Engineer: The target is a DUF1797 family protein from Limosilactobacillus: MDTDLSQIINRLVAMVDDRHPGVQSRMFNLYGIPLCEVQYFPKNHRFRVEKFRPEQHFEFDKLDLAAIEIYQCLEDFRESF

The starting nanobody, numbered sequentially along its chain, is: QVQLQESGGGLVQAGSSLRLACAATGSVSDLGLMGWYRQAPGKQRGMVAIITSSMRTKYADSVKGRFTISRDNAKNTVYLQMNSLKPEDTATYYCHAIQLAEDYGLIKMFNYWGQGTQVTVSS

Co-folded model of the target and the binder:
Amino acid sequence: MDTDLSQIINRLVAMVDDRHPGVQSRMFNLYGIPLCEVQYFPKNHRFRVEKFRPEQHFEFDKLDLAAIEIYQCLEDFRESF
Amino acid sequence: QVQLQESGGGLVQAGSSLRLACAATGSVSDLGLMGWYRQAPGKQRGMVAIITSSMRTKYADSVKGRFTISRDNAKNTVYLQMNSLKPEDTATYYCHAIQLAEDYGLIKMFNYWGQGTQVTVSS
């Protein structure tokens, strides 16, 4: 059974496995609204998560921590309705 | 390959407490995320609580302040302490784990689910 969290993790895994030397970026939206962006920095093996509502940013050296932050961002927005 | 076994469910009165446990066995290295989900009849399976190997947690709003997730990495076991139980907490509770393993320089994700343990809270 796939969960929202496992789907987020799959997207982050795809970023890491892409093997591009440059910074990669993915946007996470709900209901057509951009909520956060994740960047992956392959030289340092780090993730940056930028939330837009309110504006905040976080850095992680582990994929699962970045995934939880993104998941929290999306769930917090869902629960505001 | 990882096997998850839940225990600690039962029938209790509203206001009671229960403690669920989920033991992971098998190839248990690299279990990064563990958690609890629940499903009542006719409803979708929903997240209750998640914990990372670095002990970061996330809770569903409906259980905040009443439930506490914890993990013992030496025993590869995750726990859910459920206090102030309500009839609305009645569900089958499932243990979940996500394993991230490297294979030839690529990351592989594996999802594992337990068989579930029933929690029934009577009014």
């Amino acid at each position: 059974m796939d969960t929202d969290l496992s789907q987020i993790i799959n997207r982050l895994v795809a970023m890491v496995d892409d093997r591009h030397p440059g910074v990669q970026s993915r946007m996470f939206n709900l209901y057509g609204i951009p909520l956060c962006e994740v960047q992956y920095f392959p030289k340092n093996h780090r993730f940056r998560v930028e939330k837009f509502r309110p504006e905040q940013h976080f850095e992680f050296d582990k994929l699962d921590l970045a995934a939880i932050e993104i998941y929290q961002c999306l769930e917090d927005f869902r629960e505001s309705f | 390959q990882v096997q998850l076994q839940e225990s600690g469910g039962g029938l209790v009165q509203a206001g009671s407490s229960l403690r669920l446990a989920c033991a992971a066995t098998g190839s248990v290295s690299d279990l990064g995320l563990m958690g609890w989900y629940r499903q009542a009849p006719g409803k979708q399976r929903g997240m209750v609580a998640i914990i990372t190997s670095s002990m970061r947690t996330k809770y569903a709003d409906s259980v905040k302040g009443r439930f506490t997730i914890s993990r013992d990495n030496a025993k590869n076991t995750v726990y859910l302490q459920m206090n102030s139980l309500k009839p609305e907490d009645t569900a089958t509770y499932y243990c979940h784990a996500i394993q991230l393993a490297e294979d030839y320089g690529l990351i592989k994700m594996f999802n594992y689910w337990g068989q579930g343990t029933q929690v029934t809270v009577s009014s």

Analyst: Every structure and binding outcome here comes from computation rather than experiment.

Engineer: How does Ile50Asn + Leu106Lys, in CDR2 and CDR3, compare with the starting design as the reference?

Analyst: Predicted affinity falls sharply, and the mutant has no reliable pose. In the reference, Ile50 rests against target Leu5, Ile68 and Tyr71, and Leu106 against target Asp17. Polar asparagine probably suits that hydrophobic patch poorly, but the two effects can't be separated.

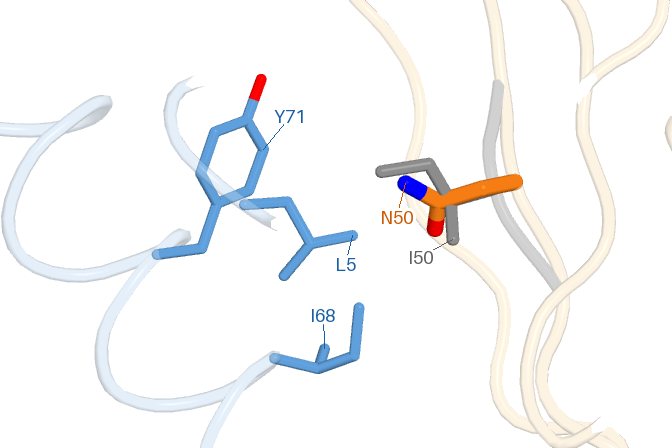
Ile50Asn laid onto the reference pose near Leu5, Ile68 and Tyr71, with the old side chain gray, the new one orange and target residues blue. Here and below, any dashes link polar atoms that lie close in one sampled model; the text follows the consensus of the predictions, so the two can differ.

Engineer: What about Thr52Met + Lys58Arg in CDR2, with Leu106Tyr?

Analyst: It ranks lower. Met52 extends from target Leu65 to Asp64 and Ile68, and Tyr106 adds target Arg19. However, Arg58 keeps only target Tyr71, giving up lysine's contact with Gln72 and salt bridge to Asp76, while binder Ile50 loses Tyr71. The losses may outweigh the gains.

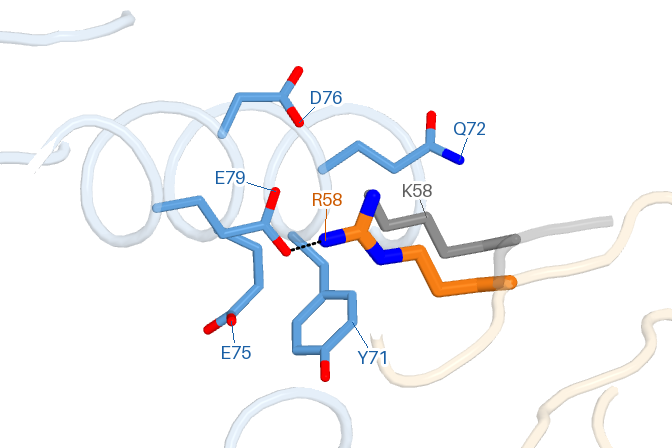
Lys58Arg with target Tyr71, Gln72, Glu75, Asp76 and Glu79.

Engineer: And Ser53Tyr + Ser54Leu, both in CDR2?

Analyst: Computed binding goes down. Ser53 only grazes target Lys62 and Asp64, and Tyr53 finds no lasting partner. Position 54 brushes target Leu65 as either residue. The added bulk brings no new packing, though the contacts don't explain the drop.

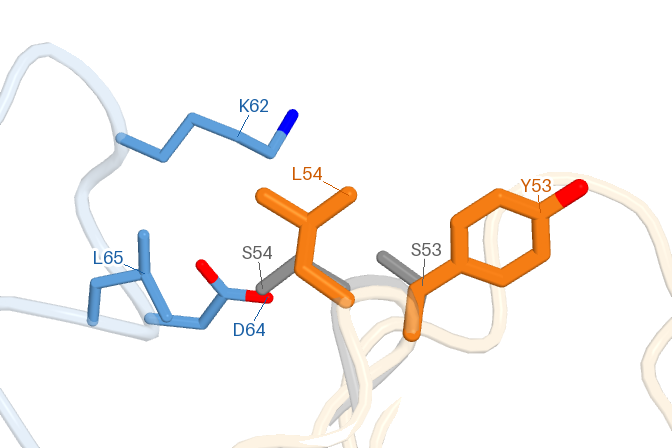
Ser53Tyr and Ser54Leu with target Lys62, Asp64 and Leu65.

Engineer: What does Ile98Asp do in CDR3?

Analyst: The mutant ranks far lower and can't be placed with confidence. Ile98 sits against Leu5, Ser6 and Ile9 on a target helix. Burying a carboxylate against that largely nonpolar surface would mean shedding water with little compensation, a likely cause.

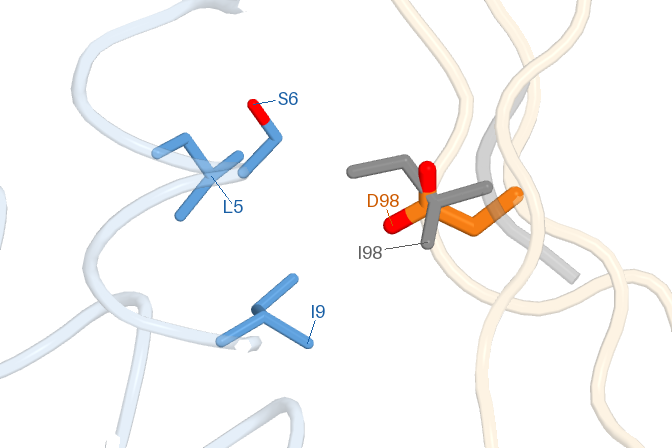
Ile98Asp laid onto the reference pose beside target Leu5, Ser6 and Ile9.

Engineer: Further along CDR3, what about Met109Ser?

Analyst: Predicted affinity falls. Methionine lies along target Ser6, Ile9 and Asn10, whereas serine makes only a hydrogen bond to Asn10. That bond apparently can't replace the surface covered by a long, flexible, nonpolar side chain.

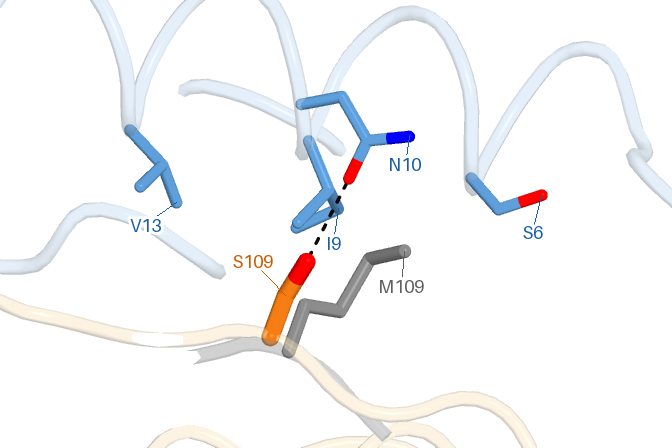
Met109Ser with target Ser6, Ile9, Asn10 and Val13.

Engineer: How does Thr52Val + Ser54Leu + Ile98Tyr fare?

Analyst: Computed binding drops steeply, leaving no dependable pose. In the reference, Thr52 meets target Leu65 and Ser54 just skims it. Tyrosine may be too large for Ile98's place against target Leu5, Ser6 and Ile9, but with three mutations that is only a suspicion.

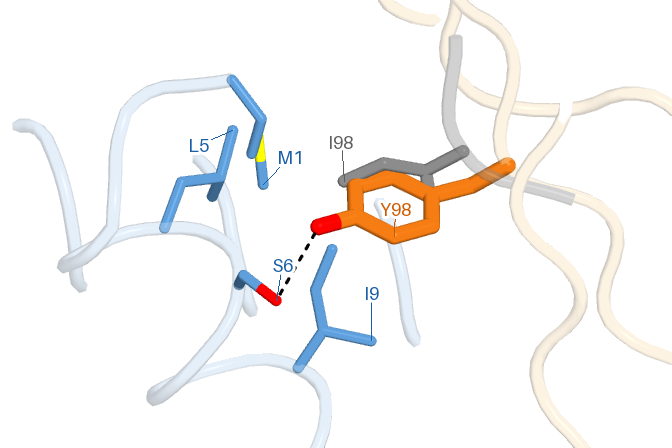
Ile98Tyr with target Met1, Leu5, Ser6 and Ile9.

Engineer: And Ile98Asn alone?

Analyst: It ranks much lower, again without a settled pose. Asparagine is uncharged, so charge alone can't account for the trouble at this position. Target Leu5 and Ile9 seem to need a hydrophobic partner of about isoleucine's size.

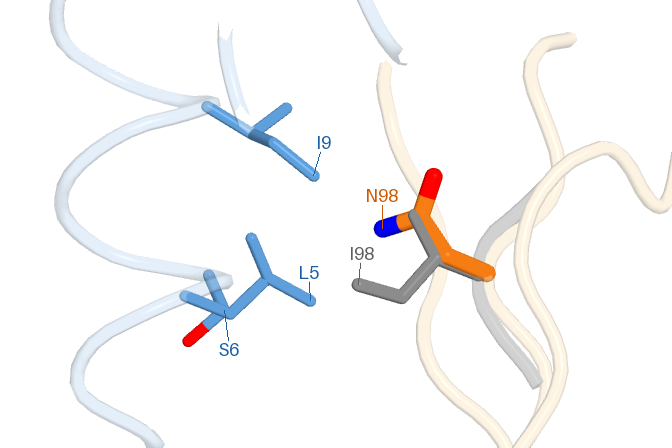
Ile98Asn laid onto the reference pose next to target Leu5, Ser6 and Ile9.

Engineer: What happens with Leu106Tyr by itself?

Analyst: Predicted affinity is about unchanged, so the reference stays. Tyrosine keeps leucine's contact with target Asp17 and reaches Arg19, to no evident benefit. This suggests that the decline with Thr52Met + Lys58Arg + Leu106Tyr comes from its CDR2 mutations.

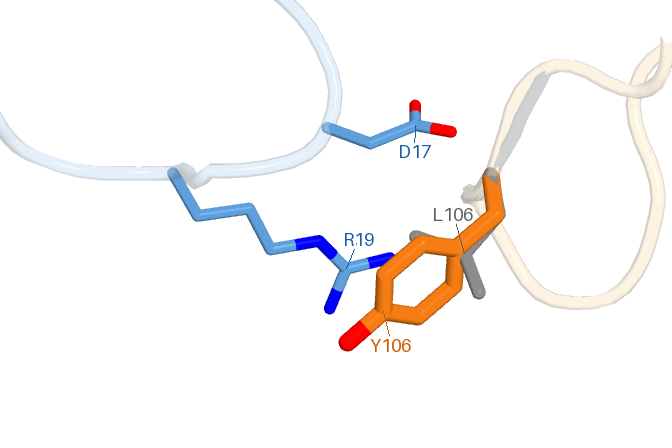
Leu106Tyr with target Asp17 and Arg19.

Engineer: What about Asn111Tyr, late in CDR3?

Analyst: Computed binding goes down a long way, and the pose becomes uncertain. Asn111 makes only glancing contact with target Ser6, so lost contacts explain little. A large ring might crowd the target helix or disturb the shape of CDR3.

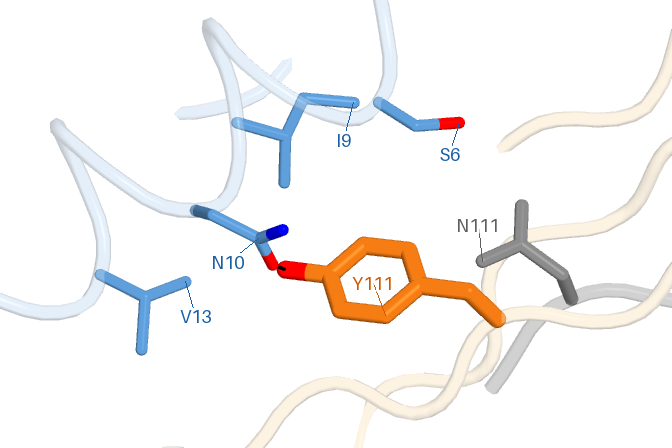
Asn111Tyr with target Ser6, Ile9, Asn10 and Val13.

Engineer: Next is Leu33Val in CDR1, combined as Leu33Val + Gly105Tyr + Leu106Ile.

Analyst: This mutant ranks lower. Leu33 fits against target Leu5, Asp64 and Ile68, while the shorter valine only skims Leu5, Ile9 and Asp64. Binder Ile50 also loses Leu5. In CDR3, Tyr105 gains packing and a backbone hydrogen bond with target Arg19, and Ile106 keeps Asp17. Looser hydrophobic packing plausibly outweighs the gain at that target loop.

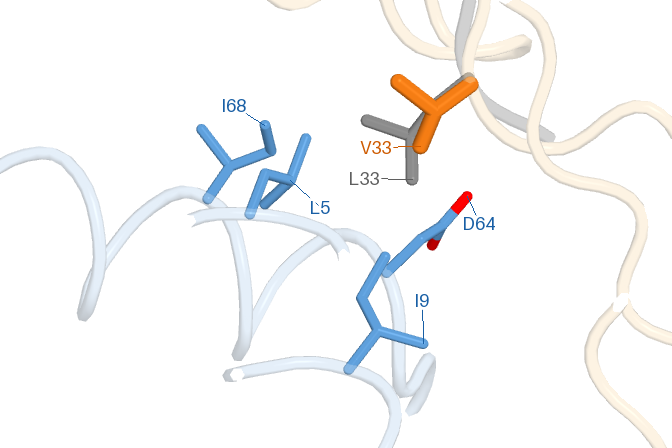
Leu33Val with target Leu5, Ile9, Asp64 and Ile68.

Engineer: And Leu106Phe?

Analyst: It ranks about level with the reference. Like tyrosine, phenylalanine keeps target Asp17 and adds Arg19. With or without a hydroxyl, a ring seems to be accommodated beside these charged residues but offers no advantage over leucine.

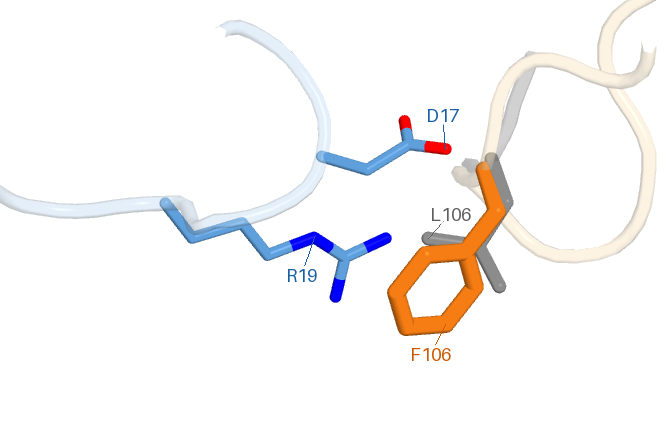
Leu106Phe with target Asp17 and Arg19.

Engineer: How does Ile50Asn + Lys58Trp come out?

Analyst: Predicted affinity falls. Asn50 loses target Tyr71 and only brushes Leu5 and Ile68. Trp58 retains target Tyr71 and Gln72 but can't form the salt bridge to Asp76. Both mutants carrying Asn50 rank lower, which hints that isoleucine matters there, though neither isolates it.

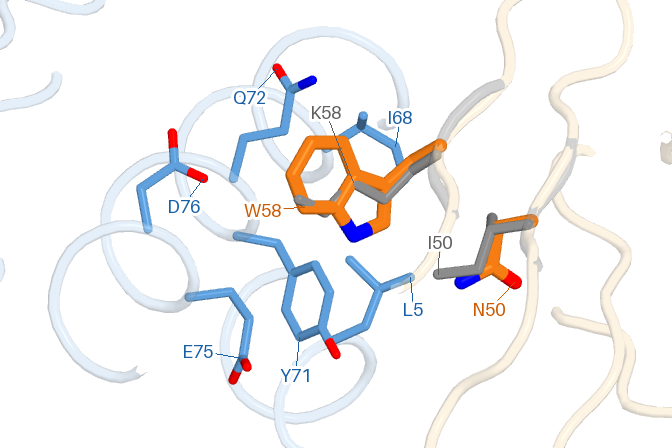
Lys58Trp and Ile50Asn with target Leu5, Ile68, Tyr71, Gln72, Glu75 and Asp76.

Engineer: What about Lys58Leu?

Analyst: Predicted affinity rises, and this mutant becomes the reference. Leucine keeps the contacts with target Tyr71 and Gln72 while dropping the salt bridge to Asp76. Exposed salt bridges often contribute little because water competes for both charges, and a compact nonpolar side chain may suit the tyrosine ring better.

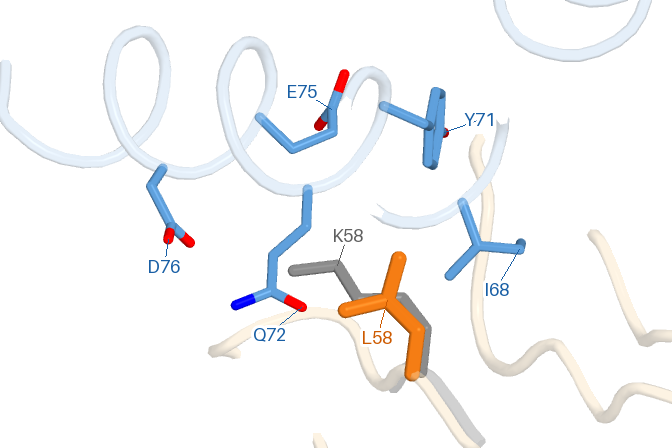
Lys58Leu with target Ile68, Tyr71, Gln72, Glu75 and Asp76.

Engineer: On that reference, what does Leu106Arg + Met109Ser + Asn111Glu do?

Analyst: Computed binding goes down. Arg106 still touches target Asp17 but brings a positive charge near Arg19. Glu111 hydrogen-bonds to target Thr3 and Ser6, yet sits close to the negative Asp2, which asparagine only grazes. Ser109 again trades packing for a bond to target Asn10, already unfavorable alone. Repulsion may add to that cost, even though binder Leu33 picks up target Leu5.

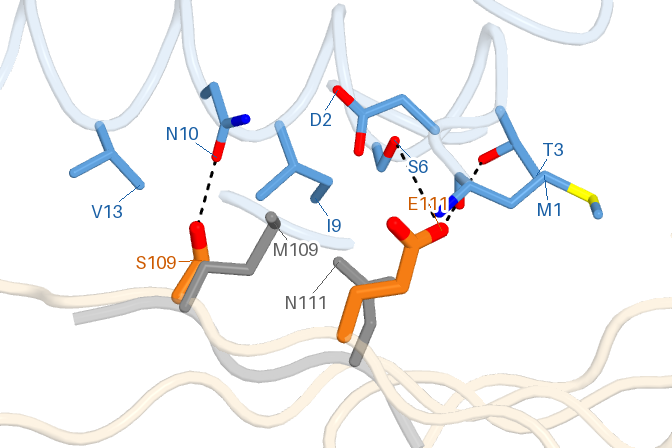
Met109Ser and Asn111Glu with target Met1, Asp2, Thr3, Ser6, Ile9, Asn10 and Val13.

Engineer: And Leu106Ile + Ile107Leu + Asn111His, all in CDR3?

Analyst: The mutant ranks far lower, with no trustworthy pose. In the reference, Leu106 touches target Asp17, while Ile107 covers Val13 and Val16 and makes a backbone hydrogen bond to Asp17. Altered branching could upset that fit. Alternatively, histidine's ring near target Asp2 and Ser6 could be the problem, echoing Asn111Tyr.

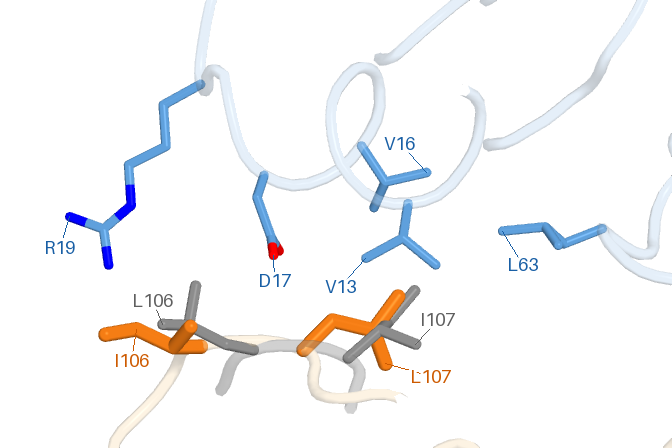
Ile107Leu and Leu106Ile with target Val13, Val16, Asp17, Arg19 and Leu63.

Engineer: What comes of Leu33Ile + Thr52Ala?

Analyst: Computed binding goes up, so both mutations join Leu58 in the reference. Leu33 at this stage meets target Asp64 and Ile68, and isoleucine adds Leu5. Ala52 only brushes target Leu65 and Ile68, giving up threonine's firmer contact with Leu65. Fuller packing at 33 is plausible, since isoleucine has the reach valine lacks, but a smaller residue at 52 may also help.

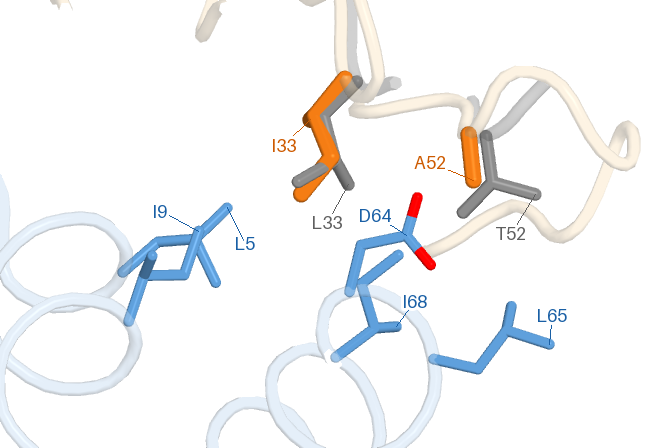
Leu33Ile and Thr52Ala with target Leu5, Ile9, Asp64, Leu65 and Ile68.

Engineer: How about Gly32Ala + Ser53Asn + His96Leu, one in each CDR?

Analyst: It ranks higher, and all three carry forward into the reference. Alanine's methyl group settles against target Asp64, which glycine only skims. Asn53 and Leu96 make no steady contact, losing light touches on target Asp64 and Thr3 respectively. Elsewhere, hydrogen bonds appear from binder Tyr37 to target Tyr71 and from binder Asn111 to target Ser6. The nanobody may be seated a little differently, but no single mutation can take the credit.

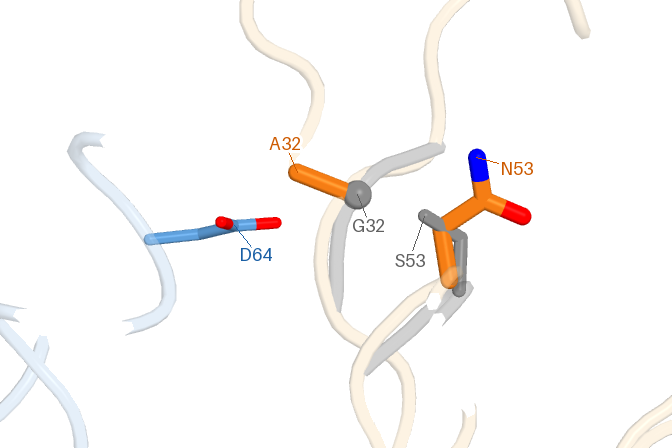
Gly32Ala and Ser53Asn with target Asp64.

Engineer: What does Arg56Val do in CDR2?

Analyst: Predicted affinity holds about steady, and the reference keeps arginine. Arg56 lies against target Leu65 and Ile68, with a salt bridge to Glu69 and a hydrogen bond to Gln72. Valine retains only Leu65. The contacts don't explain why so much can go at so little cost, though those polar bonds may be worth little in water.

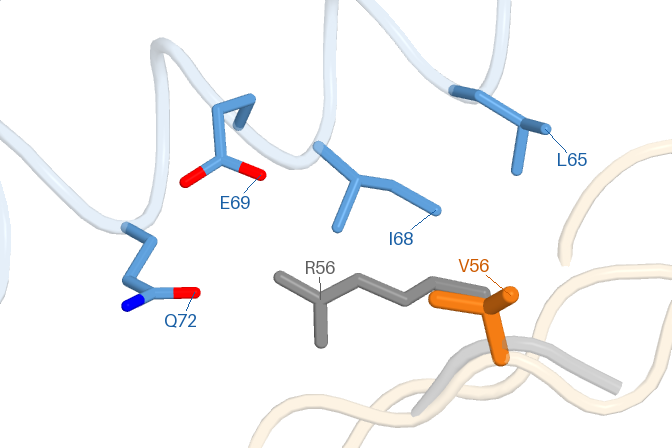
Arg56Val with target Leu65, Ile68, Glu69 and Gln72.

Engineer: Which design ranks best overall?

Analyst: The one carrying Gly32Ala + Leu33Ile + Thr52Ala + Ser53Asn + Lys58Leu + His96Leu. It ranks far higher than the start and has a confidently predicted interface. Its sequence is: QVQLQESGGGLVQAGSSLRLACAATGSVSDLAIMGWYRQAPGKQRGMVAIIANSMRTLYADSVKGRFTISRDNAKNTVYLQMNSLKPEDTATYYCLAIQLAEDYGLIKMFNYWGQGTQVTVSS

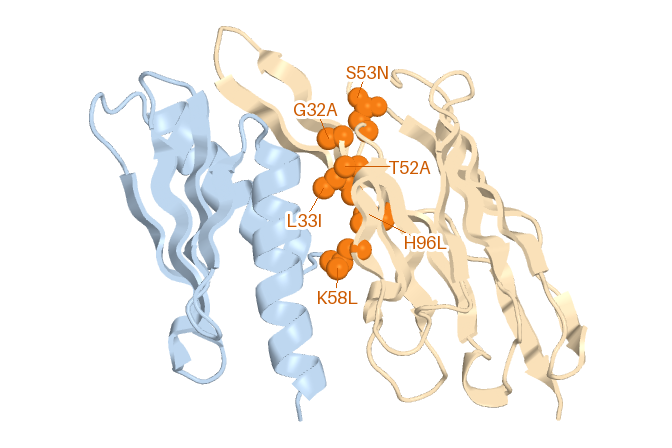
The final complex, with the target pale blue, the binder pale orange and side chains that differ from the start as orange spheres.

Engineer: So what does this target want from a binder?

Analyst: The predictions favor well-fitted aliphatic side chains against its helices. In CDR3, that means Ile98 on target Leu5 and Ile9, and Met109 along Ser6, Ile9 and Asn10, both supported by single mutations. Ile107 covers target Val13 and Val16, though its role is never isolated.

Around target Ile68, they favor Ile33, Ile50 and Leu58, with leucine preferred to a salt-bridging lysine beside Tyr71 and Gln72. Alanines at binder positions 32 and 52 belong to the best design, but only as parts of combinations. Framework residues complete the surface: Tyr37 and Met47 meet target Tyr71, while Arg45 and Trp113 meet the target's N-terminus.

Binder position 106 tolerates leucine or an aromatic ring, and 56 tolerates arginine or valine. The predictions argue against aspartate or asparagine at 98, serine at 109 and tyrosine in place of the small, polar Asn111. Less certainly, they disfavor asparagine at 50, valine at 33, bulk at 53 and 54, and like charges near target Asp2 or Arg19. Above all, they discourage trading hydrophobic packing on the helices for an extra polar contact.